Side-chain swaps in a minibinder for a BON domain-containing protein

The starting design is a 93-residue minibinder that lays its third strand alongside a strand of its target, a BON domain-containing protein, pairing backbone to backbone. All structures and outcomes here are computed predictions, and none has been checked by experiment.

Target sequence: MNRPTTSPCYEIRVRGHLSPTLLGAFPGLHAETEGSATVLTGTLPDQSALHGVLAQIESLGLELTGLRRRGDPPANGRGRGEGRA

Starting binder sequence: SSLVERYKEEAKRSSRGANRFIIYLVEKFLRRAKRESLIESFRVYPKGRAVYLTIRFPNGDLELAIFRSTEQLRDFVRENRELWLEEIEELLN

Backbone model:
């Protein structure tokens, strides 16, 4: 449609390799294995959706080991400071 | 004899000591990473029986890592070598 707004992308790391049945508890997230962990990746519309995923991890007895929220990819020198010149 | 050796000995004695050692190492090495602009900021704190670490990166990324043992810190260091410099691995033995 118009320009996409900033929907944050999350990478949620849990210990172990999740079975297909367990992955079904996380609709809308893509899963990849990394070493002995599973990384669930996807965009979530709001903080309530993120809390729902985290609550599901806890209710299933899974061990959360990390979470990364991706900001916008840096295109120029917008990282810090004035942001221009 | 040194502060590092005291923390290592306490870590062998209890999970609370292990958590203090993790916090000490994280603060020591990530302050250097912040000074070198590899990260924007971080906070490290105990919560329950774990140590929580949040990192803000200059590109806007945010990361949370949770350590329940010094082994988990070592694994995180191996996955993020540029933040930690090789010296932390020697301290984790």
């Amino acid at each position: 449609m118009n320009r996409p707004t900033t929907s944050p992308c999350y990478e949620i790391r849990v210990r172990g390799h999740l079975s297909p049945t367990l992955l079904g508890a996380f609709p809308g997230l893509h899963a990849e294995t990394e070493g002995s962990a599973t990384v669930l990746t996807g965009t979530l519309p709001d903080q309530s959706a993120l809390h729902g995923v985290l609550a599901q991890i806890e209710s299933l007895g899974l061990e959360l080991t990390g979470l990364r929220r991706r900001g916008d990819p840096p295109a120029n020198g917008r990282g810090r400071g004035e942001g221009r010149a | 004899s040194s502060l590092v050796e005291r923390y290592k000995e306490e870590a062998k004695r209890s999970s609370r000591g292990a958590n203090r050692f993790i916090i000490y190492l994280v603060e020591k090495f990530l302050r250097r990473a912040k000074r070198e602009s590899l990260i924007e900021s971080f906070r490290v704190y105990p919560k329950g029986r774990a140590v929580y670490l949040t990192i803000r990166f200059p590109n806007g990324d945010l990361e949370l890592a949770i350590f329940r043992s010094t082994e988990q810190l070592r694994d995180f260091v191996r996955e993020n070598r540029e933040l930690w410099l090789e010296e932390i691995e020697e301290l984790l033995n």

Binder Leu62, Leu64 and Ile66 form backbone hydrogen bonds with target Arg69, Leu67 and Thr65, respectively. At one end of this pairing, binder Asp61 and Glu63 form salt bridges with target Arg68, binder Phe57 rests against that arginine, and Asp61 also pairs with target Arg70. At the other end, target Glu63 takes a salt bridge from binder Arg68 and a hydrogen bond from binder Gln72. Each variant is made from, and compared with, the best design so far, called the incumbent.

What happens when I66Q puts a polar side chain on the binder's pairing strand? The variant scores below the incumbent. Binder Ile66 lies against target Leu64, whereas with glutamine the binder cannot be placed reliably. Glutamine can make the same backbone hydrogen bonds, so the likely cost is the lost hydrophobic contact.

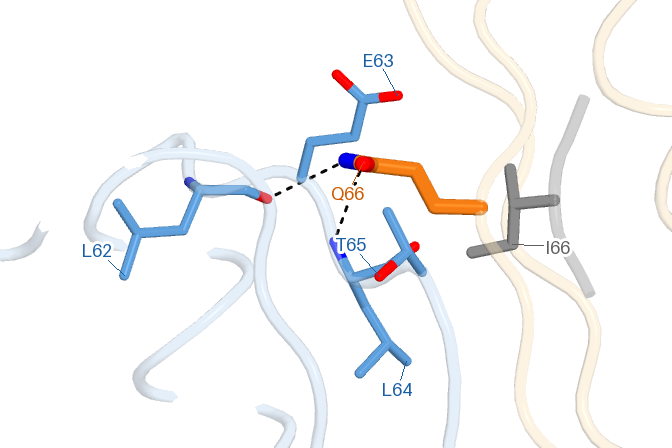
The I66Q swap near target Leu62, Glu63, Leu64 and Thr65, with the old side chain in gray, the new one in orange and target residues in blue. Throughout, dashed lines are the polar contacts of just the one model drawn; the discussion ignores those that don't recur across predictions.

How does Q72E, in the binder's third helix, fare? It is predicted to be damaging. Binder Gln72 hydrogen-bonds to target Glu63, and the glutamate variant has no dependable docked position. Replacing the amide with an acid of the same length plausibly removes a hydrogen-bond donor and sets two negative charges face to face.

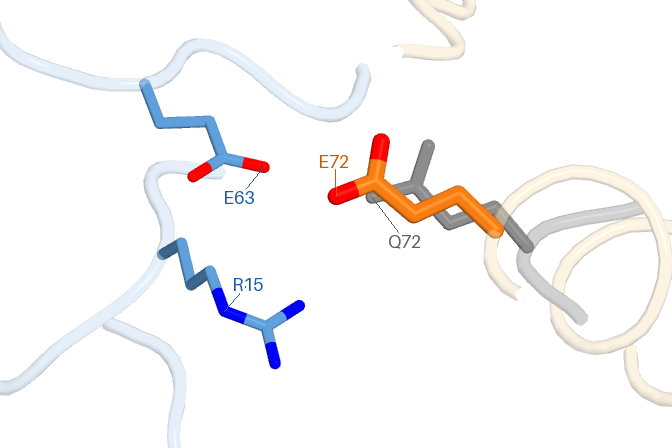
The Q72E swap with target Arg15 and Glu63.

Does the hydroxyl added by F57Y matter? This variant scores above the incumbent and takes its place. On the binder's second strand, Tyr57 leans against target Arg68 just as phenylalanine does. Aromatic rings suit arginine's flat, charged head, and tyrosine may be the better partner in polar surroundings, but no new contact accounts for the gain.

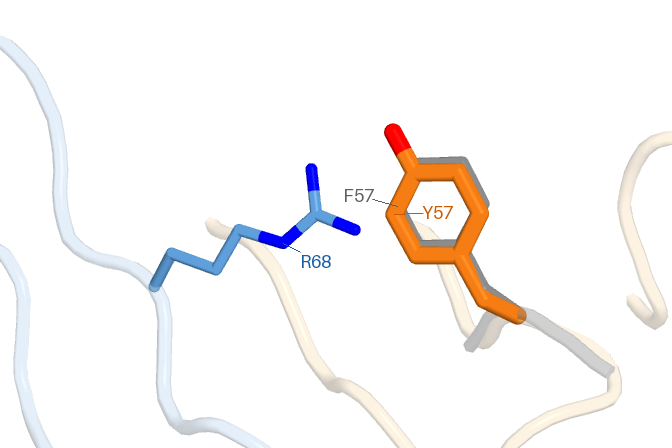
The F57Y swap beside target Arg68.

What does R68H do in the loop after the binder's pairing strand? The swap is predicted to be damaging. Binder Arg68 touches target Glu63, forms a salt bridge with it and hydrogen-bonds to the backbone of target Leu64. Histidine keeps only the packing, probably because it is shorter and mostly uncharged.

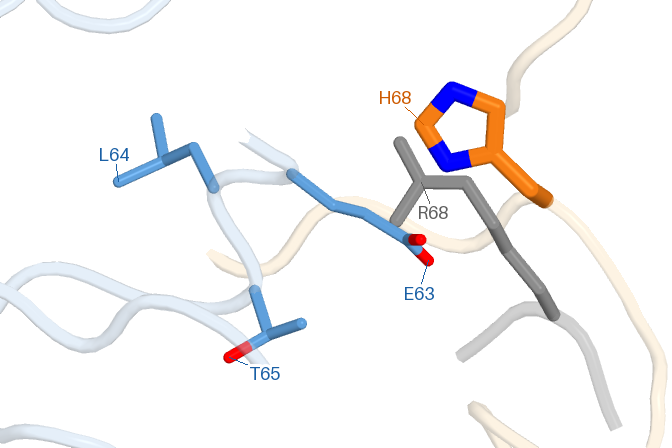
The R68H swap with target Glu63, Leu64 and Thr65.

Back in the third helix, what comes of Q72D? It is predicted to be advantageous and is carried forward. The hydrogen bond to target Glu63 gives way to a salt bridge between binder Asp72 and target Arg15, although that arginine now also sits near the like charge of binder Arg68. Since glutamate fares differently, charge alone is no explanation. The shorter acid may meet target Arg15 while staying clear of target Glu63.

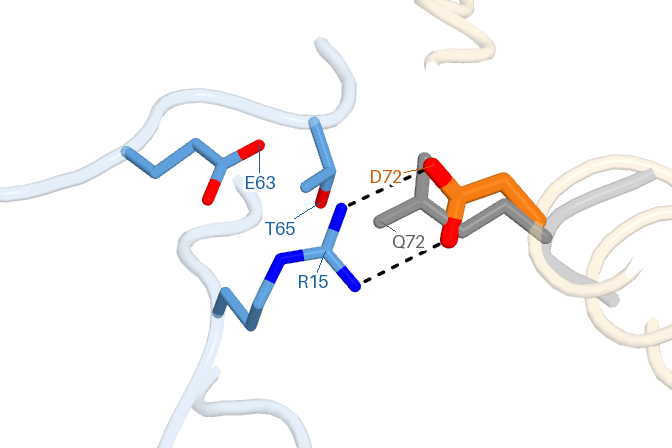
The Q72D swap among target Arg15, Glu63 and Thr65.

What is the effect of N80D, in a binder loop? It is predicted to be tolerated, scoring about level with the incumbent, which stays. Binder Asn80 only grazes target Arg68, and aspartate makes no lasting contact with the target. An added negative charge seems to count for little without a partner.

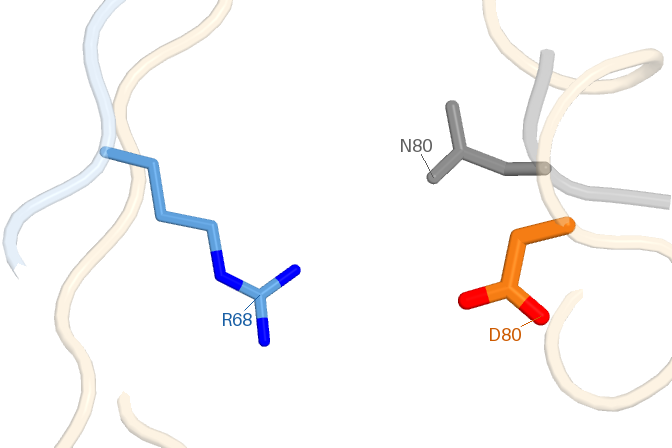
The N80D swap and target Arg68.

How does the binder respond to the neutral amide of R68N? The variant scores below the incumbent. Binder Asn68 hydrogen-bonds to target Glu63 and removes the positive charge near target Arg15, but gives up the salt bridge and the bond to the backbone of target Leu64. As with histidine, the result suggests that arginine's reach and charge matter here.

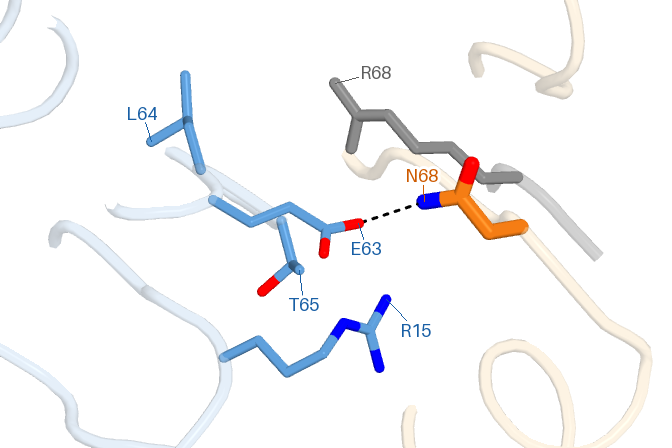
The R68N swap with target Arg15, Glu63, Leu64 and Thr65.

What follows from A65E, on the pairing strand? This swap is predicted to be damaging. Binder Ala65 scarcely brushes target Thr65 and Gly66, while glutamate forms a salt bridge with target Arg13. That looks favorable, so the contacts do not explain the outcome. In general, an exposed salt bridge need not repay the cost of drawing its charges away from water.

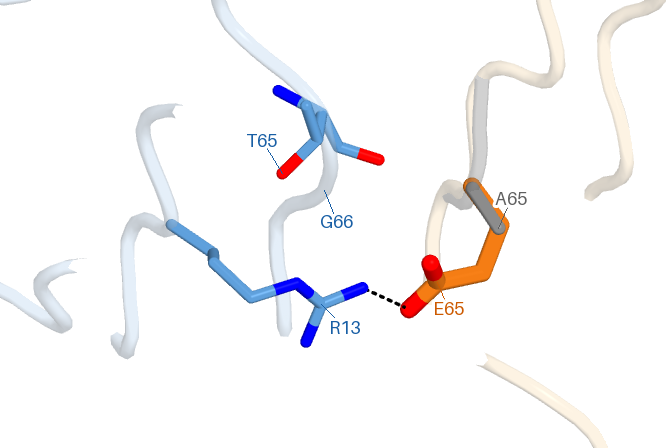
The A65E swap near target Arg13, Thr65 and Gly66.

And what of the opposite charge, A65R? It scores above the incumbent, and the arginine is kept. Binder Arg65 lies against target Arg13, a contact that alanine lacks, even though both are positive. Arginines can stack their flat guanidinium groups, and the added packing may outweigh the repulsion. Charge matching alone would put these two swaps in the reverse order.

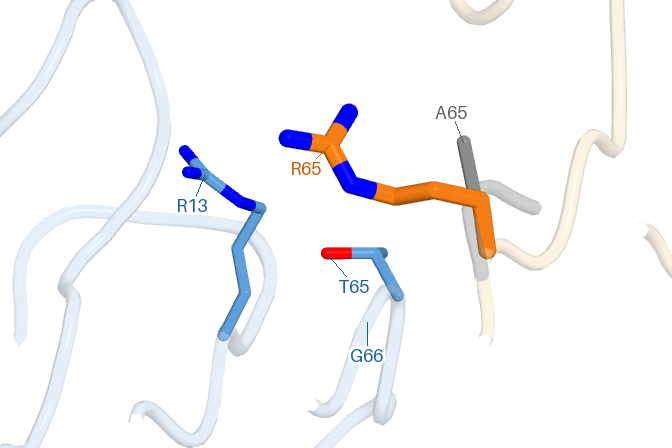
The A65R swap near target Arg13, Thr65 and Gly66.

What happens when E63W brings a large ring to the pairing strand? The variant scores far below the incumbent. Binder Glu63 both touches target Arg68 and forms a salt bridge with it, and with tryptophan no trustworthy arrangement of the complex emerges. Lost charge pairing, added bulk or both could be responsible.

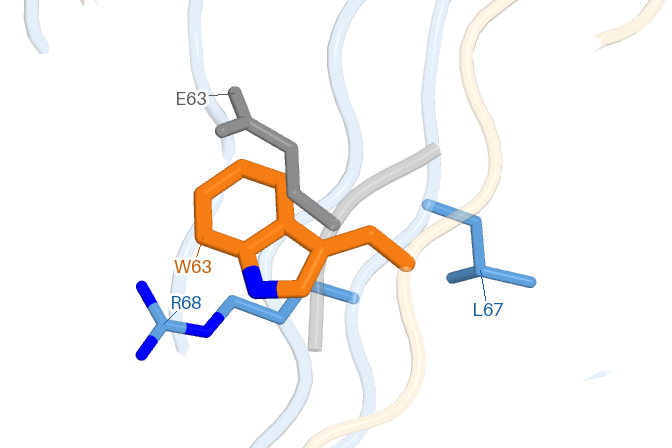
The E63W swap with target Leu67 and Arg68.

How does L64Y fare one position along? It is predicted to be damaging. In the incumbent, binder Leu64 meets target Leu67 through backbone hydrogen bonding alone. Tyrosine preserves that link and adds packing against the same residue, so the contacts offer no clear reason for the drop.

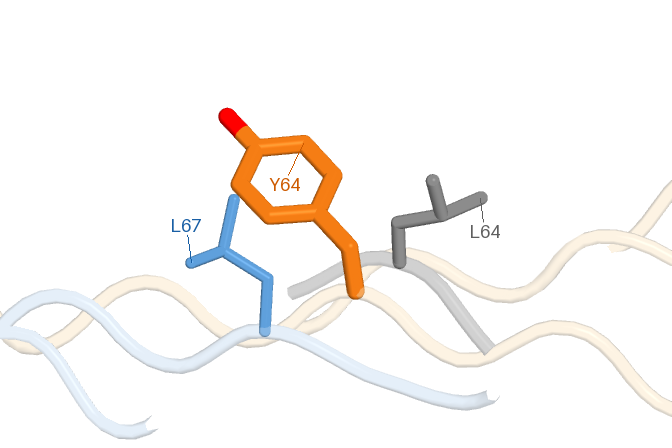
The L64Y swap beside target Leu67.

What about a smaller ring, with L64H? This variant also scores below the incumbent. Like tyrosine, binder His64 keeps the backbone bond and presses against target Leu67. Both results hint that leucine suits this spot better than a ring with polar atoms, perhaps through its fit within the binder's own fold.

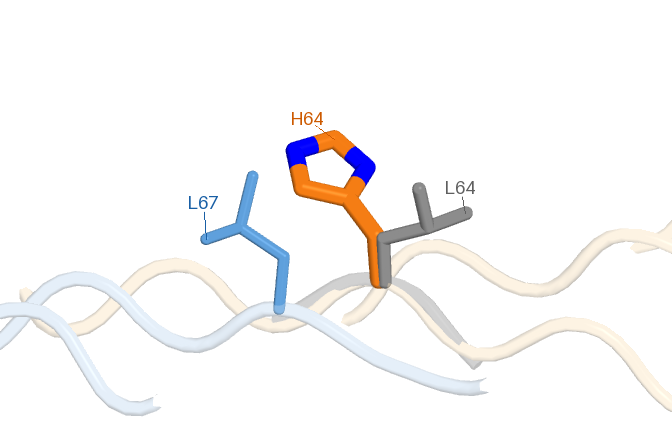
The L64H swap beside target Leu67.

Where does the charge reversal D61R leave the design? It is predicted to be severely damaging. Binder Asp61 nestles against target Arg68 and Arg70 and forms salt bridges with both. With arginine there, the binder's placement becomes uncertain, most likely because attraction to this positive patch turns into repulsion.

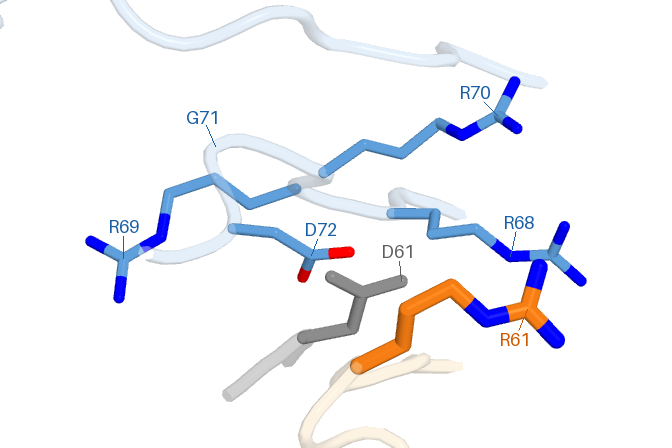
The D61R swap with target Arg68, Arg69, Arg70, Gly71 and Asp72.

What does the double swap L62E/W84G bring? The variant scores above the incumbent, and both swaps are carried forward. Binder Glu62 retains the backbone hydrogen bond with target Arg69 but loses leucine's packing against it. At binder position 84, in a loop, neither tryptophan nor glycine holds a contact with the target. An acid may suit the arginine-rich neighborhood, or glycine may ease the loop, but the contacts do not explain the gain and neither swap can be credited alone.

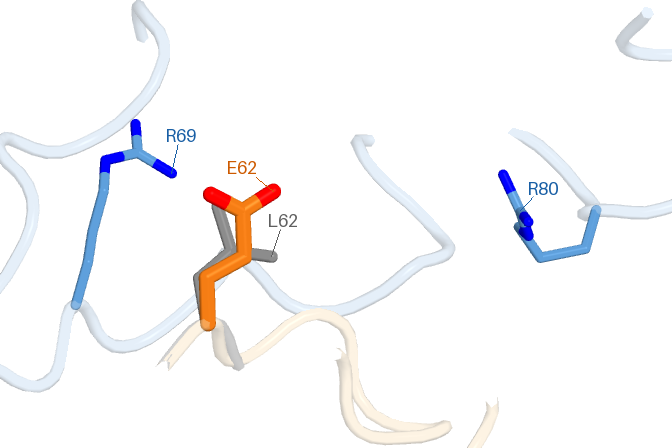
The L62E swap with target Arg69 and Arg80.

How does the pairing strand take R65P? The variant scores far below the incumbent. Packing against target Arg13 disappears, leaving binder Pro65 in only faint contact with target Thr65 and Gly66, and binder Glu79 stops touching target Glu34. Proline also lacks a backbone amide hydrogen and restricts the chain's geometry, so it may distort the strand.

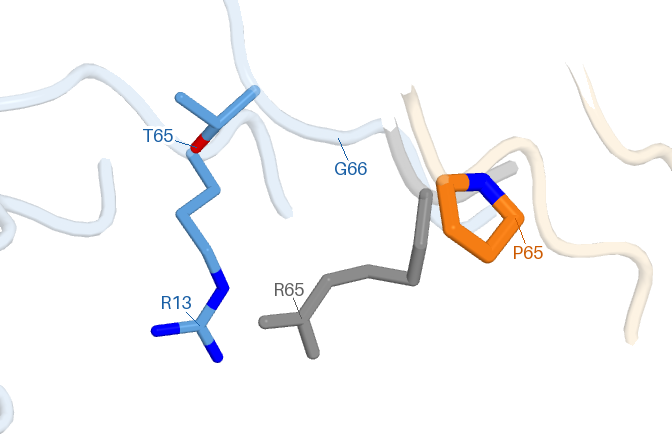
The R65P swap near target Arg13, Thr65 and Gly66.

Does shortening an acid with E62D change anything? The swap is predicted to be tolerated, with about the same standing as the incumbent, so glutamate stays. Binder Asp62 keeps the backbone bond to target Arg69 and adds a salt bridge with it. The lack of any gain suggests that this bridge contributes little overall.

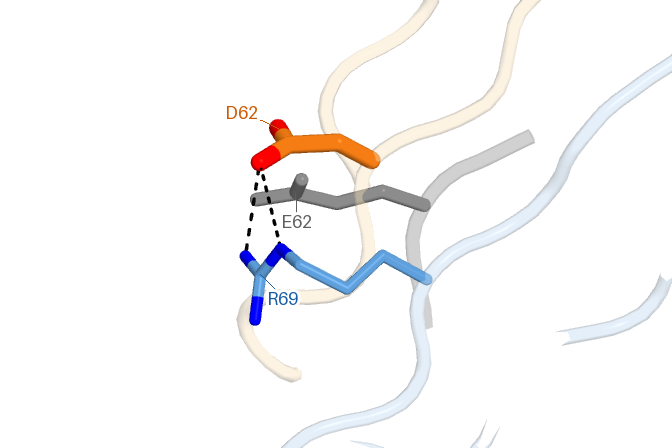
The E62D swap beside target Arg69.

What happens when R65G removes a side chain altogether? The result scores below the incumbent. Binder Gly65 merely skims target Thr65 and Gly66, the contact with target Arg13 is gone, and binder Asp61 loses its packing against target Arg68. The missing side-chain contact and a more flexible strand could both contribute.

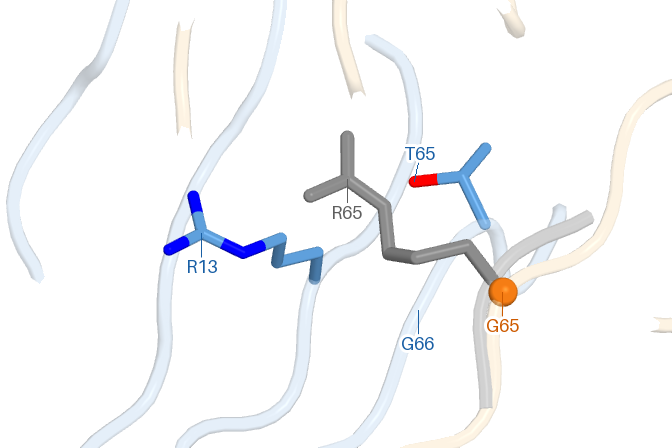
The R65G swap near target Arg13, Thr65 and Gly66.

The best design overall carries F57Y/L62E/A65R/Q72D/W84G. It scores far above the starting design, and its interface is predicted with confidence.

Final binder sequence: SSLVERYKEEAKRSSRGANRFIIYLVEKFLRRAKRESLIESFRVYPKGRAVYLTIRYPNGDEELRIFRSTEDLRDFVRENRELGLEEIEELLN

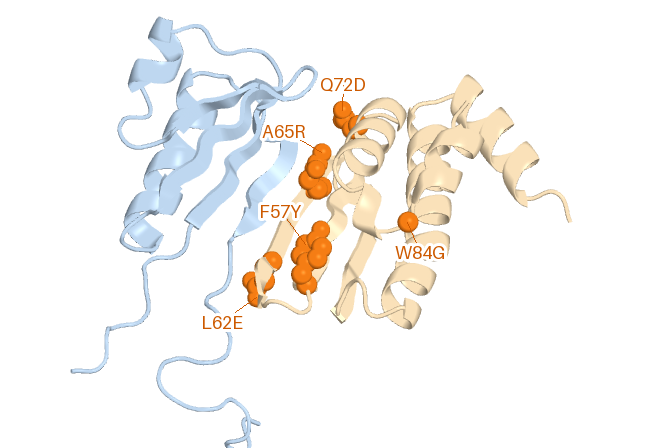
The whole final complex, with the target in pale blue, the binder in pale orange and the side chains that differ from the start as orange spheres.

Against this target, the predictions favor a regular binder strand whose positions 62, 64 and 66 pair with the backbone of target Arg69, Leu67 and Thr65. On that strand they prefer hydrophobic isoleucine at 66 and leucine at 64, while either acid serves at 62. The positive patch at target Arg68 and Arg70 is best met by binder Asp61 and Glu63, with binder Tyr57 resting on target Arg68.

Toward the other end, the predictions favor long side chains at two binder positions, with Arg65 lying against target Arg13 and Arg68 forming a salt bridge with target Glu63. A short acid at binder position 72 pairs with target Arg15. Binder Glu79 also pairs with target Arg13 in the final model, though no swap tests it.

The predictions weigh most heavily against arginine at binder position 61, tryptophan at 63 and proline at 65. They also disfavor tyrosine or histidine at 64, glutamate or glycine at 65, glutamine at 66, histidine or asparagine at 68, and glutamate at 72. An extra salt bridge or packing contact is not enough by itself: the favored side chains appear to suit their sites in length and shape while leaving the strand pairing intact.